# An antibody Fv against TsaE from Rhodobacterales

A loop phenylalanine stands out on an otherwise largely acidic patch of TsaE, a tRNA threonylcarbamoyladenosine biosynthesis protein from Rhodobacterales. This patch is the site facing our antibody Fv. All structures and binding effects here are model predictions, not experimental findings.

The target sequence: MKEFILLNQTFETNSINEKEMAELARQIGQIIQFDDTLLLSGEIGAGKSYFCRKLIQSRQLYPEEVPSPTFTLVQTYETNSGEIWHVDLYRLTSAEALIELGLSEAFEEKICLIEWPDLALEIAPENALNLEILITSEQQRKVKFSWTCSNTWNKRIEAISKNFIAK

The starting design: VH: EVQLQQSGPVLVKPGASVKISCKASGYRFLTSPIHWVRQSNGKSLEWIGRIIPVSGKTSYKHNFKDKASLTVDKSSSTAYMELHSLTSEDSAVYYCARRSFAYWGQGTTLTVSS VL: QAVVTQESALTTSPGETVTLTCRSSTGAITTGNYANWVQEKPDHLFTGLIAGATKRNPGVPARFSGSLIGDKAALTITGAQTEDEAIYFCALKIGDNYVFGGGTKLTVL

Co-folded model of the target and the binder:
């Protein structure tokens, strides 16, 4: 196992459309398990909630509506392989509110999809995967993945990257 | 590697209080709950409670609410359990554990004897 | 008062497959109970084997697996070894608390 001190790993997709974004979300959904955390950043309208919705629906036998958790802060979903917490921190102003939501325990026991993750960065687990969604045109996006826990993510992301690189 | 190093064995008289320490290393102490568990007379394990180090927020099993007090010292990455009003029924080996129960301290033997 | 029930003892032989079970008095065990399997070896040596019913902790041998079967959580040891002789505890999250089972003494002869 490599030492964790400063090693960052990254991967960036080509510009992808909405259908390709849904497929990326599905593939990420297939490889994550409980105690994995995804930290999703990007400007308003970049597609964070769409990504999370497609990921959640891909893990359900009978997909349900996945409304944005901007006002409820946390929405929870039972799936065939564990509970998903869909969290939106946009409206929060205090890191202490995260503890009241139960995120410290959720990070160890659930799949956590966190939109607007700035307040969570200091408490997020070392195995978190960062996703930044970048608008490249009205209908196109790039997704930048970054992580520090290479044992957790290197092979997982390598497998997915083969499907999202022009060859 | 993850380590949870507990304080040494303790012998006290009934009515005393004791404070058991659990020093953590090898992971992000502030974000991972620390659980406390005891094992009496080689019997089953009893969950006492847990503390979230970043906030100090605690949760206790109801029968331990007045028996145990969990605290942390963030600067030393050390969790503490104080046990109050000890009786012989409190004689046990006490453990800290993290990542639910993946990693355990070595245990602290508490003997309460008149 | 939730009660978590395990077999008190099981005996197996090297190379055999053995399954330990864990049952809750509160109903069927689900993923929300975050079942953990913990091994106790002599002199109070505790090691977490399985988290969340199914996930093997780092460094745990592949012969250990966890599952939900019917209403129960199960720990299966495929190809038991003599060093697997130990006490195995199940822990379930019920409400905001964890509840341990009584432990199963596994003997490997």
């Amino acid at each position: 196992m490599k030492e964790f001190i400063l090693l960052n790993q990254t991967f960036e997709t080509n510009s992808i459309n909405e259908k390709e974004m849904a497929e990326l979300a599905r593939q990420i959904g297939q490889i994550i398990q409980f105690d994995d955390t995804l930290l999703l950043s990007g400007e308003i309208g970049a597609g964070k909630s769409y990504f999370c919705r497609k990921l959640i629906q891909s893990r359900q036998l009978y997909p349900e509506e996945v409304p944005s958790p901007t006002f409820t802060l946390v929405q929870t979903y039972e799936t065939n392989s564990g509970e998903i917490w869909h969290v939106d921190l946009y409206r929060l102003t205090s890191a202490e509110a995260l503890i009241e939501l139960g995120l410290s325990e959720a990070f160890e026991e659930k799949i956590c999809l966190i939109e607007w993750p700035d307040l969570a960065l200091e408490i997020a687990p070392e195995n978190a995967l960062n996703l930044e969604i970048l608008i490249t045109s009205e209908q196109q996006r790039k997704v930048k993945f970054s992580w520090t826990c290479s044992n957790t993510w290197n092979k997982r992301i390598e497998a997915i990257s083969k499907n999202f690189i022009a060859k | 590697e993850v380590q949870l190093q507990q304080s040494g064995p303790v012998l006290v008289k009934p009515g005393a209080s004791v404070k058991i320490s659990c020093k953590a290393s090898g992971y992000r102490f502030l974000t991972s709950p620390i659980h406390w568990v005891r094992q009496s007379n080689g019997k089953s394990l009893e969950w006492i409670g847990r503390i979230i180090p970043v906030s100090g927020k605690t949760s206790y099993k109801h029968n331990f609410k007045d028996k145990a007090s969990l605290t942390v010292d963030k600067s030393s990455s050390t969790a503490y359990m104080e046990l109050h009003s000890l009786t012989s029924e409190d004689s046990a080996v006490y453990y800290c554990a993290r990542r639910s129960f993946a990693y355990w301290g070595q245990g602290t033997t508490l003997t309460v004897s008149s | 008062q939730a009660v978590v029930t395990q077999e008190s003892a099981l005996t197996t032989s090297p190379g055999e497959t053995v399954t330990l079970t864990c049952r809750s008095s509160t109903g069927a065990i689900t993923t929300g109970n975050y079942a953990n399997w913990v091994q106790e070896k002599p002199d109070h040596l505790f090691t977490g084997l399985i988290a969340g019913a199914t996930k093997r902790n780092p460094g745990v041998p592949a012969r250990f697996s966890g599952s939900l079967i019917g209403d129960k959580a199960a720990l299966t040891i495929t190809g038991a070894q003599t060093e697997d002789e130990a006490i195995y505890f199940c822990a379930l999250k019920i409400g905001d608390n964890y509840v341990f089972g009584g432990g199963t003494k596994l003997t490997v002869l």

Numbering runs sequentially along each chain rather than following an antibody scheme. Antibody residues are labelled heavy-chain or light-chain, and unlabelled residues belong to the target. Each variant is compared with the working design, the best one so far.

1. The first variant has tryptophan in place of light-chain Tyr34, a CDR-L1 residue resting against Glu109. Its predicted grip on the target is looser, so tyrosine stays. The model finds no reliable binding arrangement, perhaps because the larger ring does not fit.

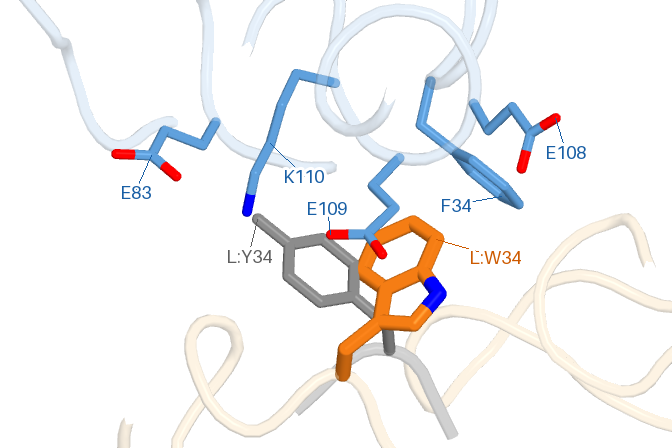
Tryptophan in place of light-chain Tyr34 near Phe34 and Glu109, with the old side chain gray, the new one orange and target residues blue. The close-ups each come from a single predicted structure, whose polar contacts are dashed; the text follows the consensus of the predictions, so the two can differ.

2. Next comes isoleucine in place of light-chain Ala51, a framework residue touching Phe34. Per the model, binding moves neither up nor down to speak of, and alanine is kept. Isoleucine meets the same ring, so the extra bulk seems tolerated but adds little.

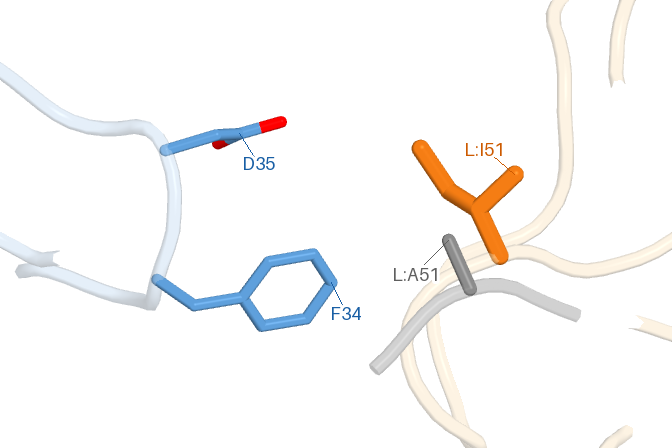
Isoleucine in place of light-chain Ala51, with Phe34 and Asp35.

3. This variant puts aspartate in place of heavy-chain Ser100, which grazes Glu108 and Glu109 from CDR-H3. Here predicted binding gets much worse, and the swap is dropped. No convincing complex emerges, probably because the added negative charge repels both glutamates.

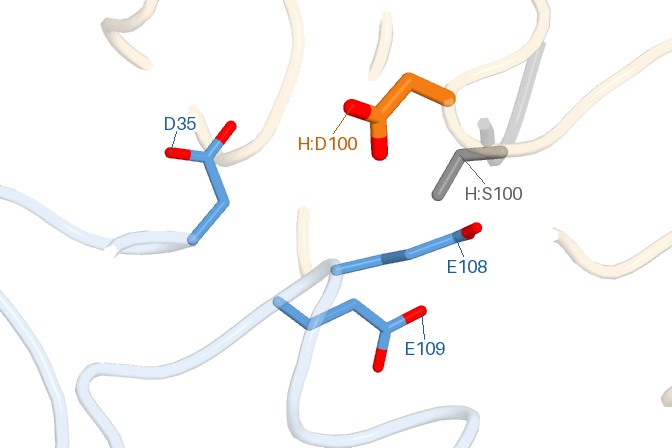
Aspartate in place of heavy-chain Ser100, overlaid on the earlier pose near Glu108 and Glu109.

4. Now asparagine goes in place of light-chain Tyr34, the neighbor of Glu109. The swap makes computed binding stronger and joins the working design. Asparagine lies against Phe34 instead, while light-chain Lys55 gains a hydrogen bond to that residue's backbone. Removing the bulky ring may let the light chain settle closer.

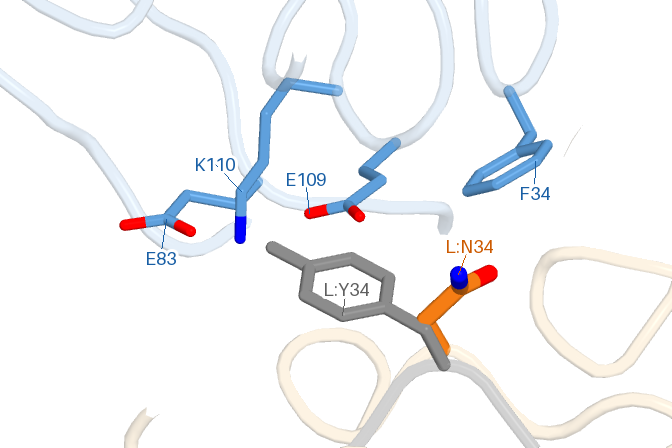
Asparagine in place of light-chain Tyr34, with Phe34 and Glu109.

5. We try alanine in place of light-chain Gly52, which brushes Phe34 from CDR-L2. In the model this seems unfavorable to binding, so glycine remains. The new methyl group touches Phe34, but light-chain Asn34 loses the ring and light-chain Lys55 loses its backbone hydrogen bond. Even a small side chain may crowd this spot.

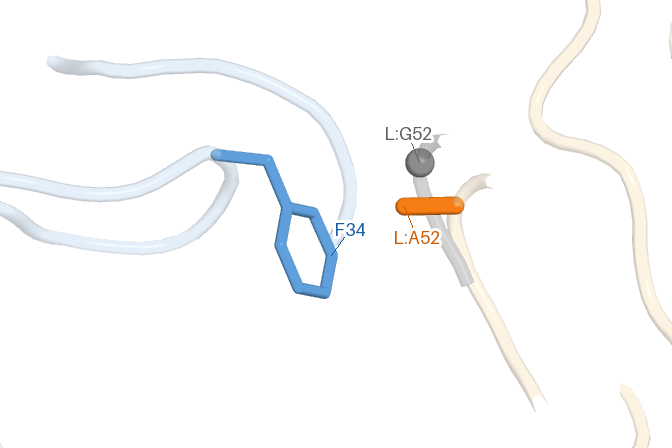
Alanine in place of light-chain Gly52, beside Phe34.

6. Leucine in place of light-chain Gly52 brings a larger group to the same faint contact with Phe34. The predicted grip is looser, and glycine again stays. Leucine reaches Phe34, Asp35 and Glu109, but light-chain Asn34 and light-chain Lys55 stop leaning on Phe34. Like alanine, it appears to gain contacts at its neighbors' expense.

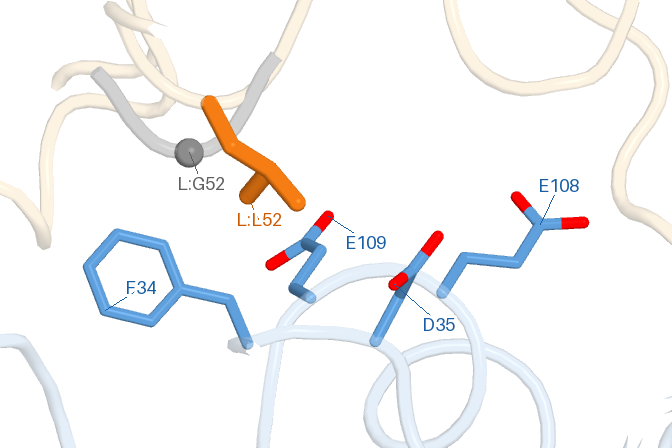
Leucine in place of light-chain Gly52, with Phe34, Asp35 and Glu109.

7. Alanine in place of heavy-chain Arg99 removes a CDR-H3 side chain that forms a salt bridge with Asp35. Per the model, binding moves sharply downward, so arginine is retained. The complex can no longer be placed with confidence, suggesting that this charge pair anchors it.

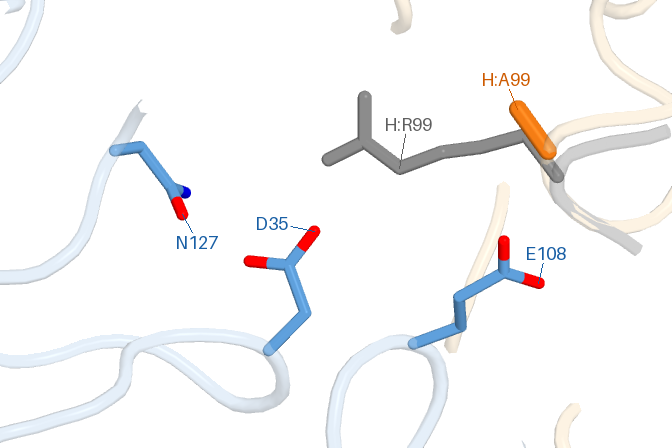
Alanine in place of heavy-chain Arg99, with Asp35 and Glu108.

8. In CDR-H2, valine goes in place of heavy-chain Ile52, which sits against Ser104 and Glu105. Predicted binding stays about where it was, and isoleucine remains. Valine touches only Glu105, while heavy-chain Lys57 gains a salt bridge to that glutamate. The loss and gain may cancel.

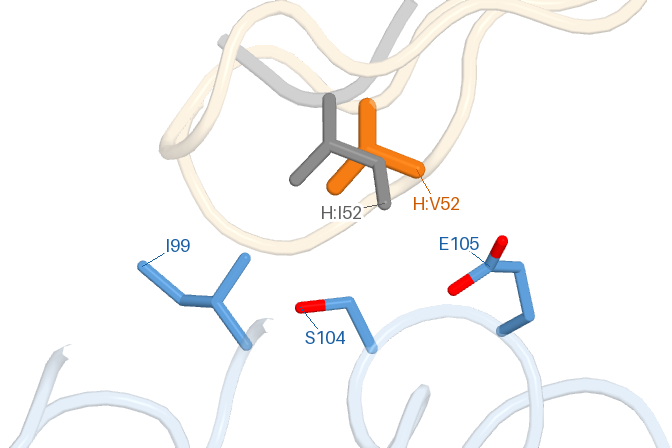
Valine in place of heavy-chain Ile52, with Ser104 and Glu105.

9. This variant has lysine in place of heavy-chain Arg99, the partner of Asp35. The swap makes computed binding little different and is not adopted. Lysine keeps the salt bridge and also touches Glu108. Set beside alanine, it suggests that a long, positive side chain is what counts.

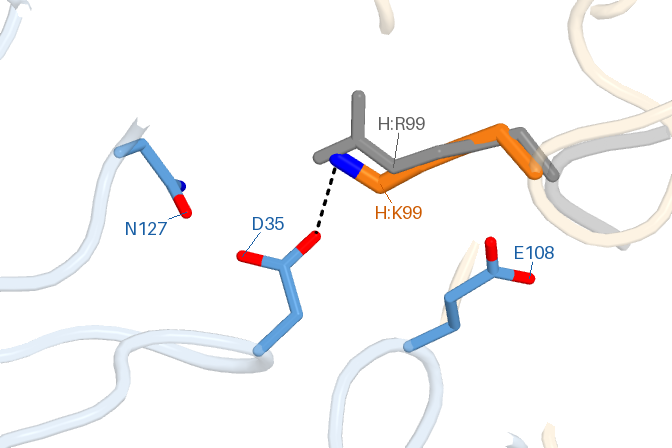
Lysine in place of heavy-chain Arg99, with Asp35 and Glu108.

10. Next is lysine in place of heavy-chain Pro33, which contacts Glu105 and Glu108 from CDR-H1. This seems largely inconsequential for modelled binding, so proline stays. The new residue keeps both contacts, hydrogen-bonds to Glu108 through its backbone and pairs with Glu109. Losing proline's rigidity may offset those gains.

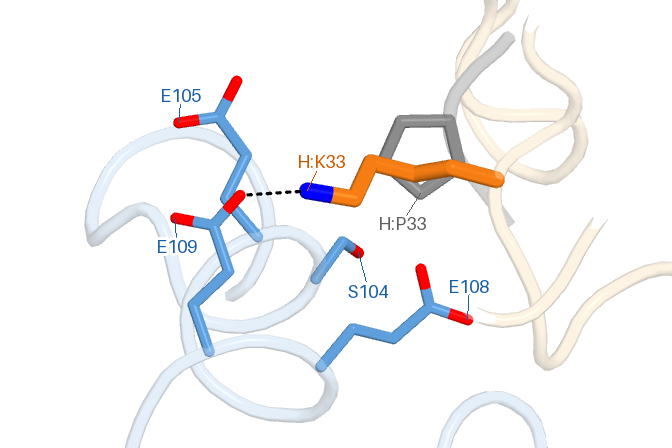
Lysine in place of heavy-chain Pro33, with Glu105, Glu108 and Glu109.

11. We put leucine in place of light-chain Asn34, which lies against Phe34. The predicted grip is hardly tighter or looser, and asparagine is kept. Leucine touches both Phe34 and Glu109. Since these similarly sized residues both outdo the aromatic ones, size probably matters more here than polarity.

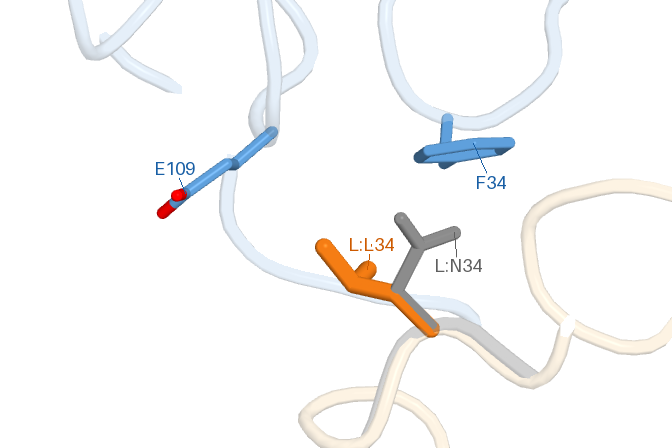
Leucine in place of light-chain Asn34 near Phe34 and Glu109, with the old binder overlaid on the new pose.

12. Serine in place of heavy-chain Thr31 trims a methyl group from a CDR-H1 residue touching Ile123. Per the model, binding moves upward, and the swap enters the working design. Serine keeps that contact. Heavy-chain His35 takes over from heavy-chain Ser32 in hydrogen-bonding to Glu108, and heavy-chain Arg98 gains a salt bridge with Glu126. The smaller residue may let the loops reseat.

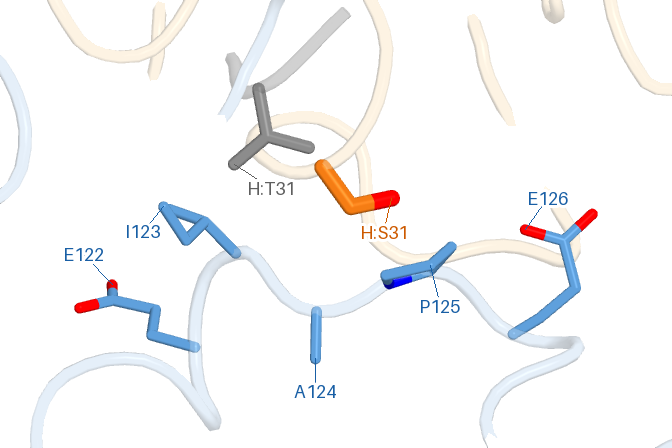
Serine in place of heavy-chain Thr31, with Ile123, Pro125 and Glu126.

13. This variant has valine in place of heavy-chain Tyr103, a CDR-H3 residue with no lasting target contact. Predicted binding gets worse, so tyrosine stays. Valine makes no lasting contact either, but heavy-chain Arg98 loses Glu126 and heavy-chain Ser100 loses a backbone hydrogen bond to Glu108. The tyrosine may support the loop's shape.

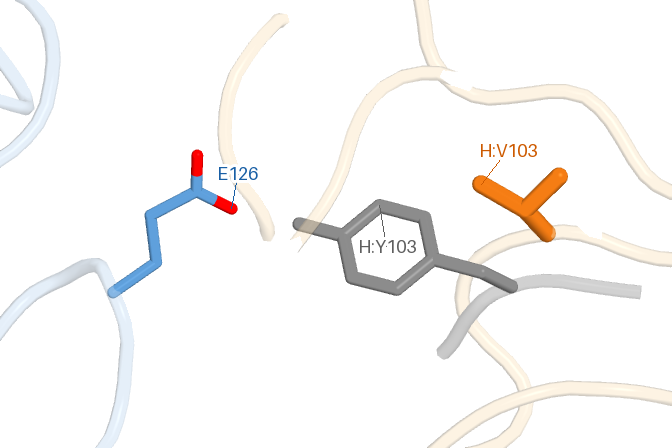
Valine in place of heavy-chain Tyr103, with Glu126.

14. Now serine goes in place of heavy-chain Arg50, a CDR-H2 residue that only skims Glu105 at this stage. The swap makes computed binding much weaker and is discarded. Serine has no stable target contact, and the links from heavy-chain His35 to Glu108 and heavy-chain Arg98 to Glu126 disappear. The faint original contact cannot explain so large a drop, but losing a positive charge near several glutamates might.

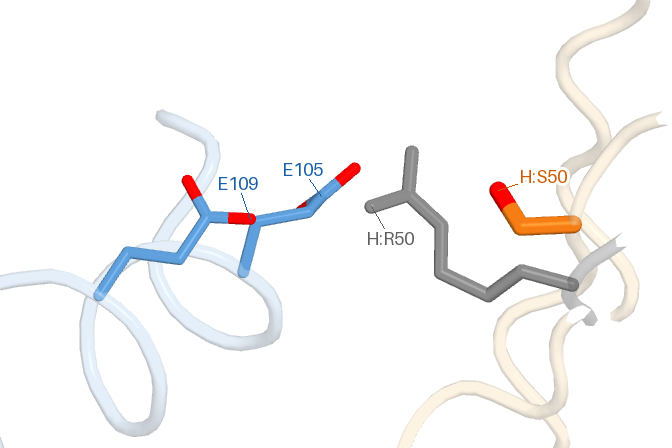
Serine in place of heavy-chain Arg50, with Glu105 and Glu109.

15. Next is glutamate in place of heavy-chain Ser31, which touches Ile123. This seems unfavorable to modelled binding, and serine remains. Glutamate reaches Pro125 and hydrogen-bonds to the backbone of Glu126, but brings its charge close to that acidic side chain. Heavy-chain Arg98 loses its bridge there, so repulsion is a likely cause.

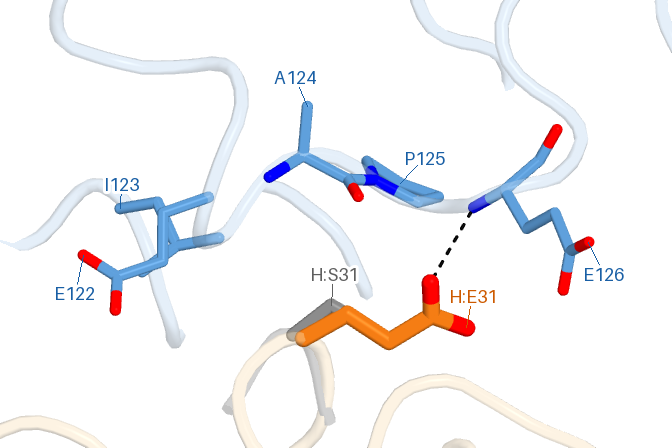
Glutamate in place of heavy-chain Ser31, with Ile123, Pro125 and Glu126.

16. We return to valine in place of heavy-chain Ile52, still against Ser104 and Glu105, now with heavy-chain Ser31 present. The predicted grip is tighter, and valine joins the working design. It again touches only Glu105, but heavy-chain Pro33 picks up Ser104 and heavy-chain Arg28 settles against Ile123 and Ala124. The swap was neutral earlier, so its benefit appears to depend on that serine.

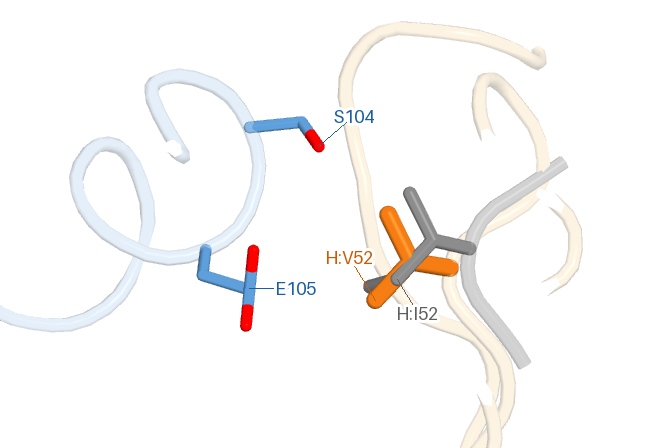
Valine in place of heavy-chain Ile52, with Ser104 and Glu105.

17. This variant puts aspartate in place of light-chain Lys55, a CDR-L2 residue that lies along Gln33 and Phe34 and pairs with Asp35. Per the model, binding moves steeply downward, so lysine stays. Aspartate still touches Gln33 and Phe34 and hydrogen-bonds to the latter's backbone, but the salt bridge is gone. Reversing the charge near Asp35 probably accounts for the loss.

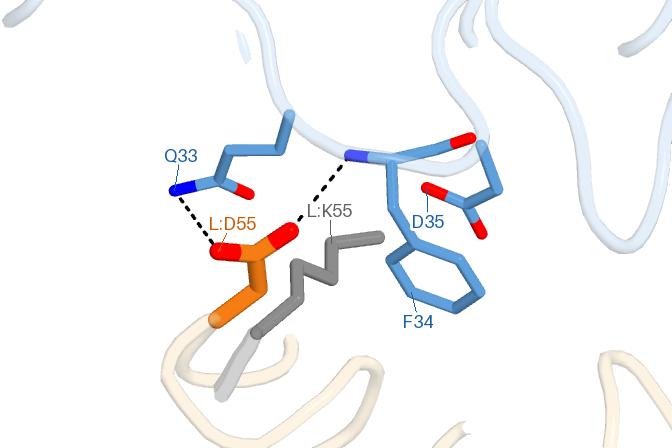
Aspartate in place of light-chain Lys55, with Gln33, Phe34 and Asp35.

The best design overall is variant 16, which carries asparagine in place of light-chain Tyr34, serine in place of heavy-chain Thr31 and valine in place of heavy-chain Ile52. It is predicted to bind far better than the starting design, with a confidently modelled interface.

Its sequence: VH: EVQLQQSGPVLVKPGASVKISCKASGYRFLSSPIHWVRQSNGKSLEWIGRIVPVSGKTSYKHNFKDKASLTVDKSSSTAYMELHSLTSEDSAVYYCARRSFAYWGQGTTLTVSS VL: QAVVTQESALTTSPGETVTLTCRSSTGAITTGNNANWVQEKPDHLFTGLIAGATKRNPGVPARFSGSLIGDKAALTITGAQTEDEAIYFCALKIGDNYVFGGGTKLTVL

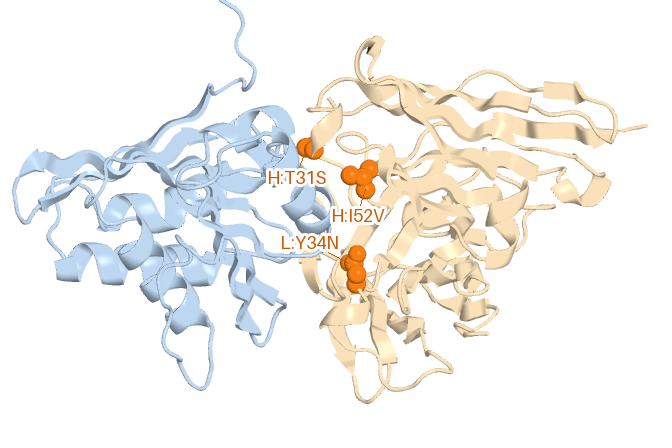
The final complex, with the target pale blue, the binder pale orange and the side chains that differ from the start as orange spheres.

Against this target, the predictions favor positive charges facing the acidic residues. Asp35 pairs with light-chain Lys55 and heavy-chain Arg99, where lysine also serves. Heavy-chain Arg50 is costly to remove and finishes paired with Glu109. The final model also pairs light-chain Lys93 with Glu109, heavy-chain Lys57 with Glu105 and heavy-chain Arg98 with Glu126, though those positions go untested.

Where the surfaces meet closely, the predictions favor modest side chains. Phe34 is best met by asparagine or leucine at light-chain 34 and glycine at light-chain 52. Serine suits heavy-chain 31 beside Ile123 and, with it present, valine suits heavy-chain 52 beside Glu105. Heavy-chain Tyr103 is worth keeping despite its lack of direct contact. The model disfavors crowding Phe34 from light-chain 34 or 52, and placing acidic residues at heavy-chain 31, heavy-chain 100 or light-chain 55.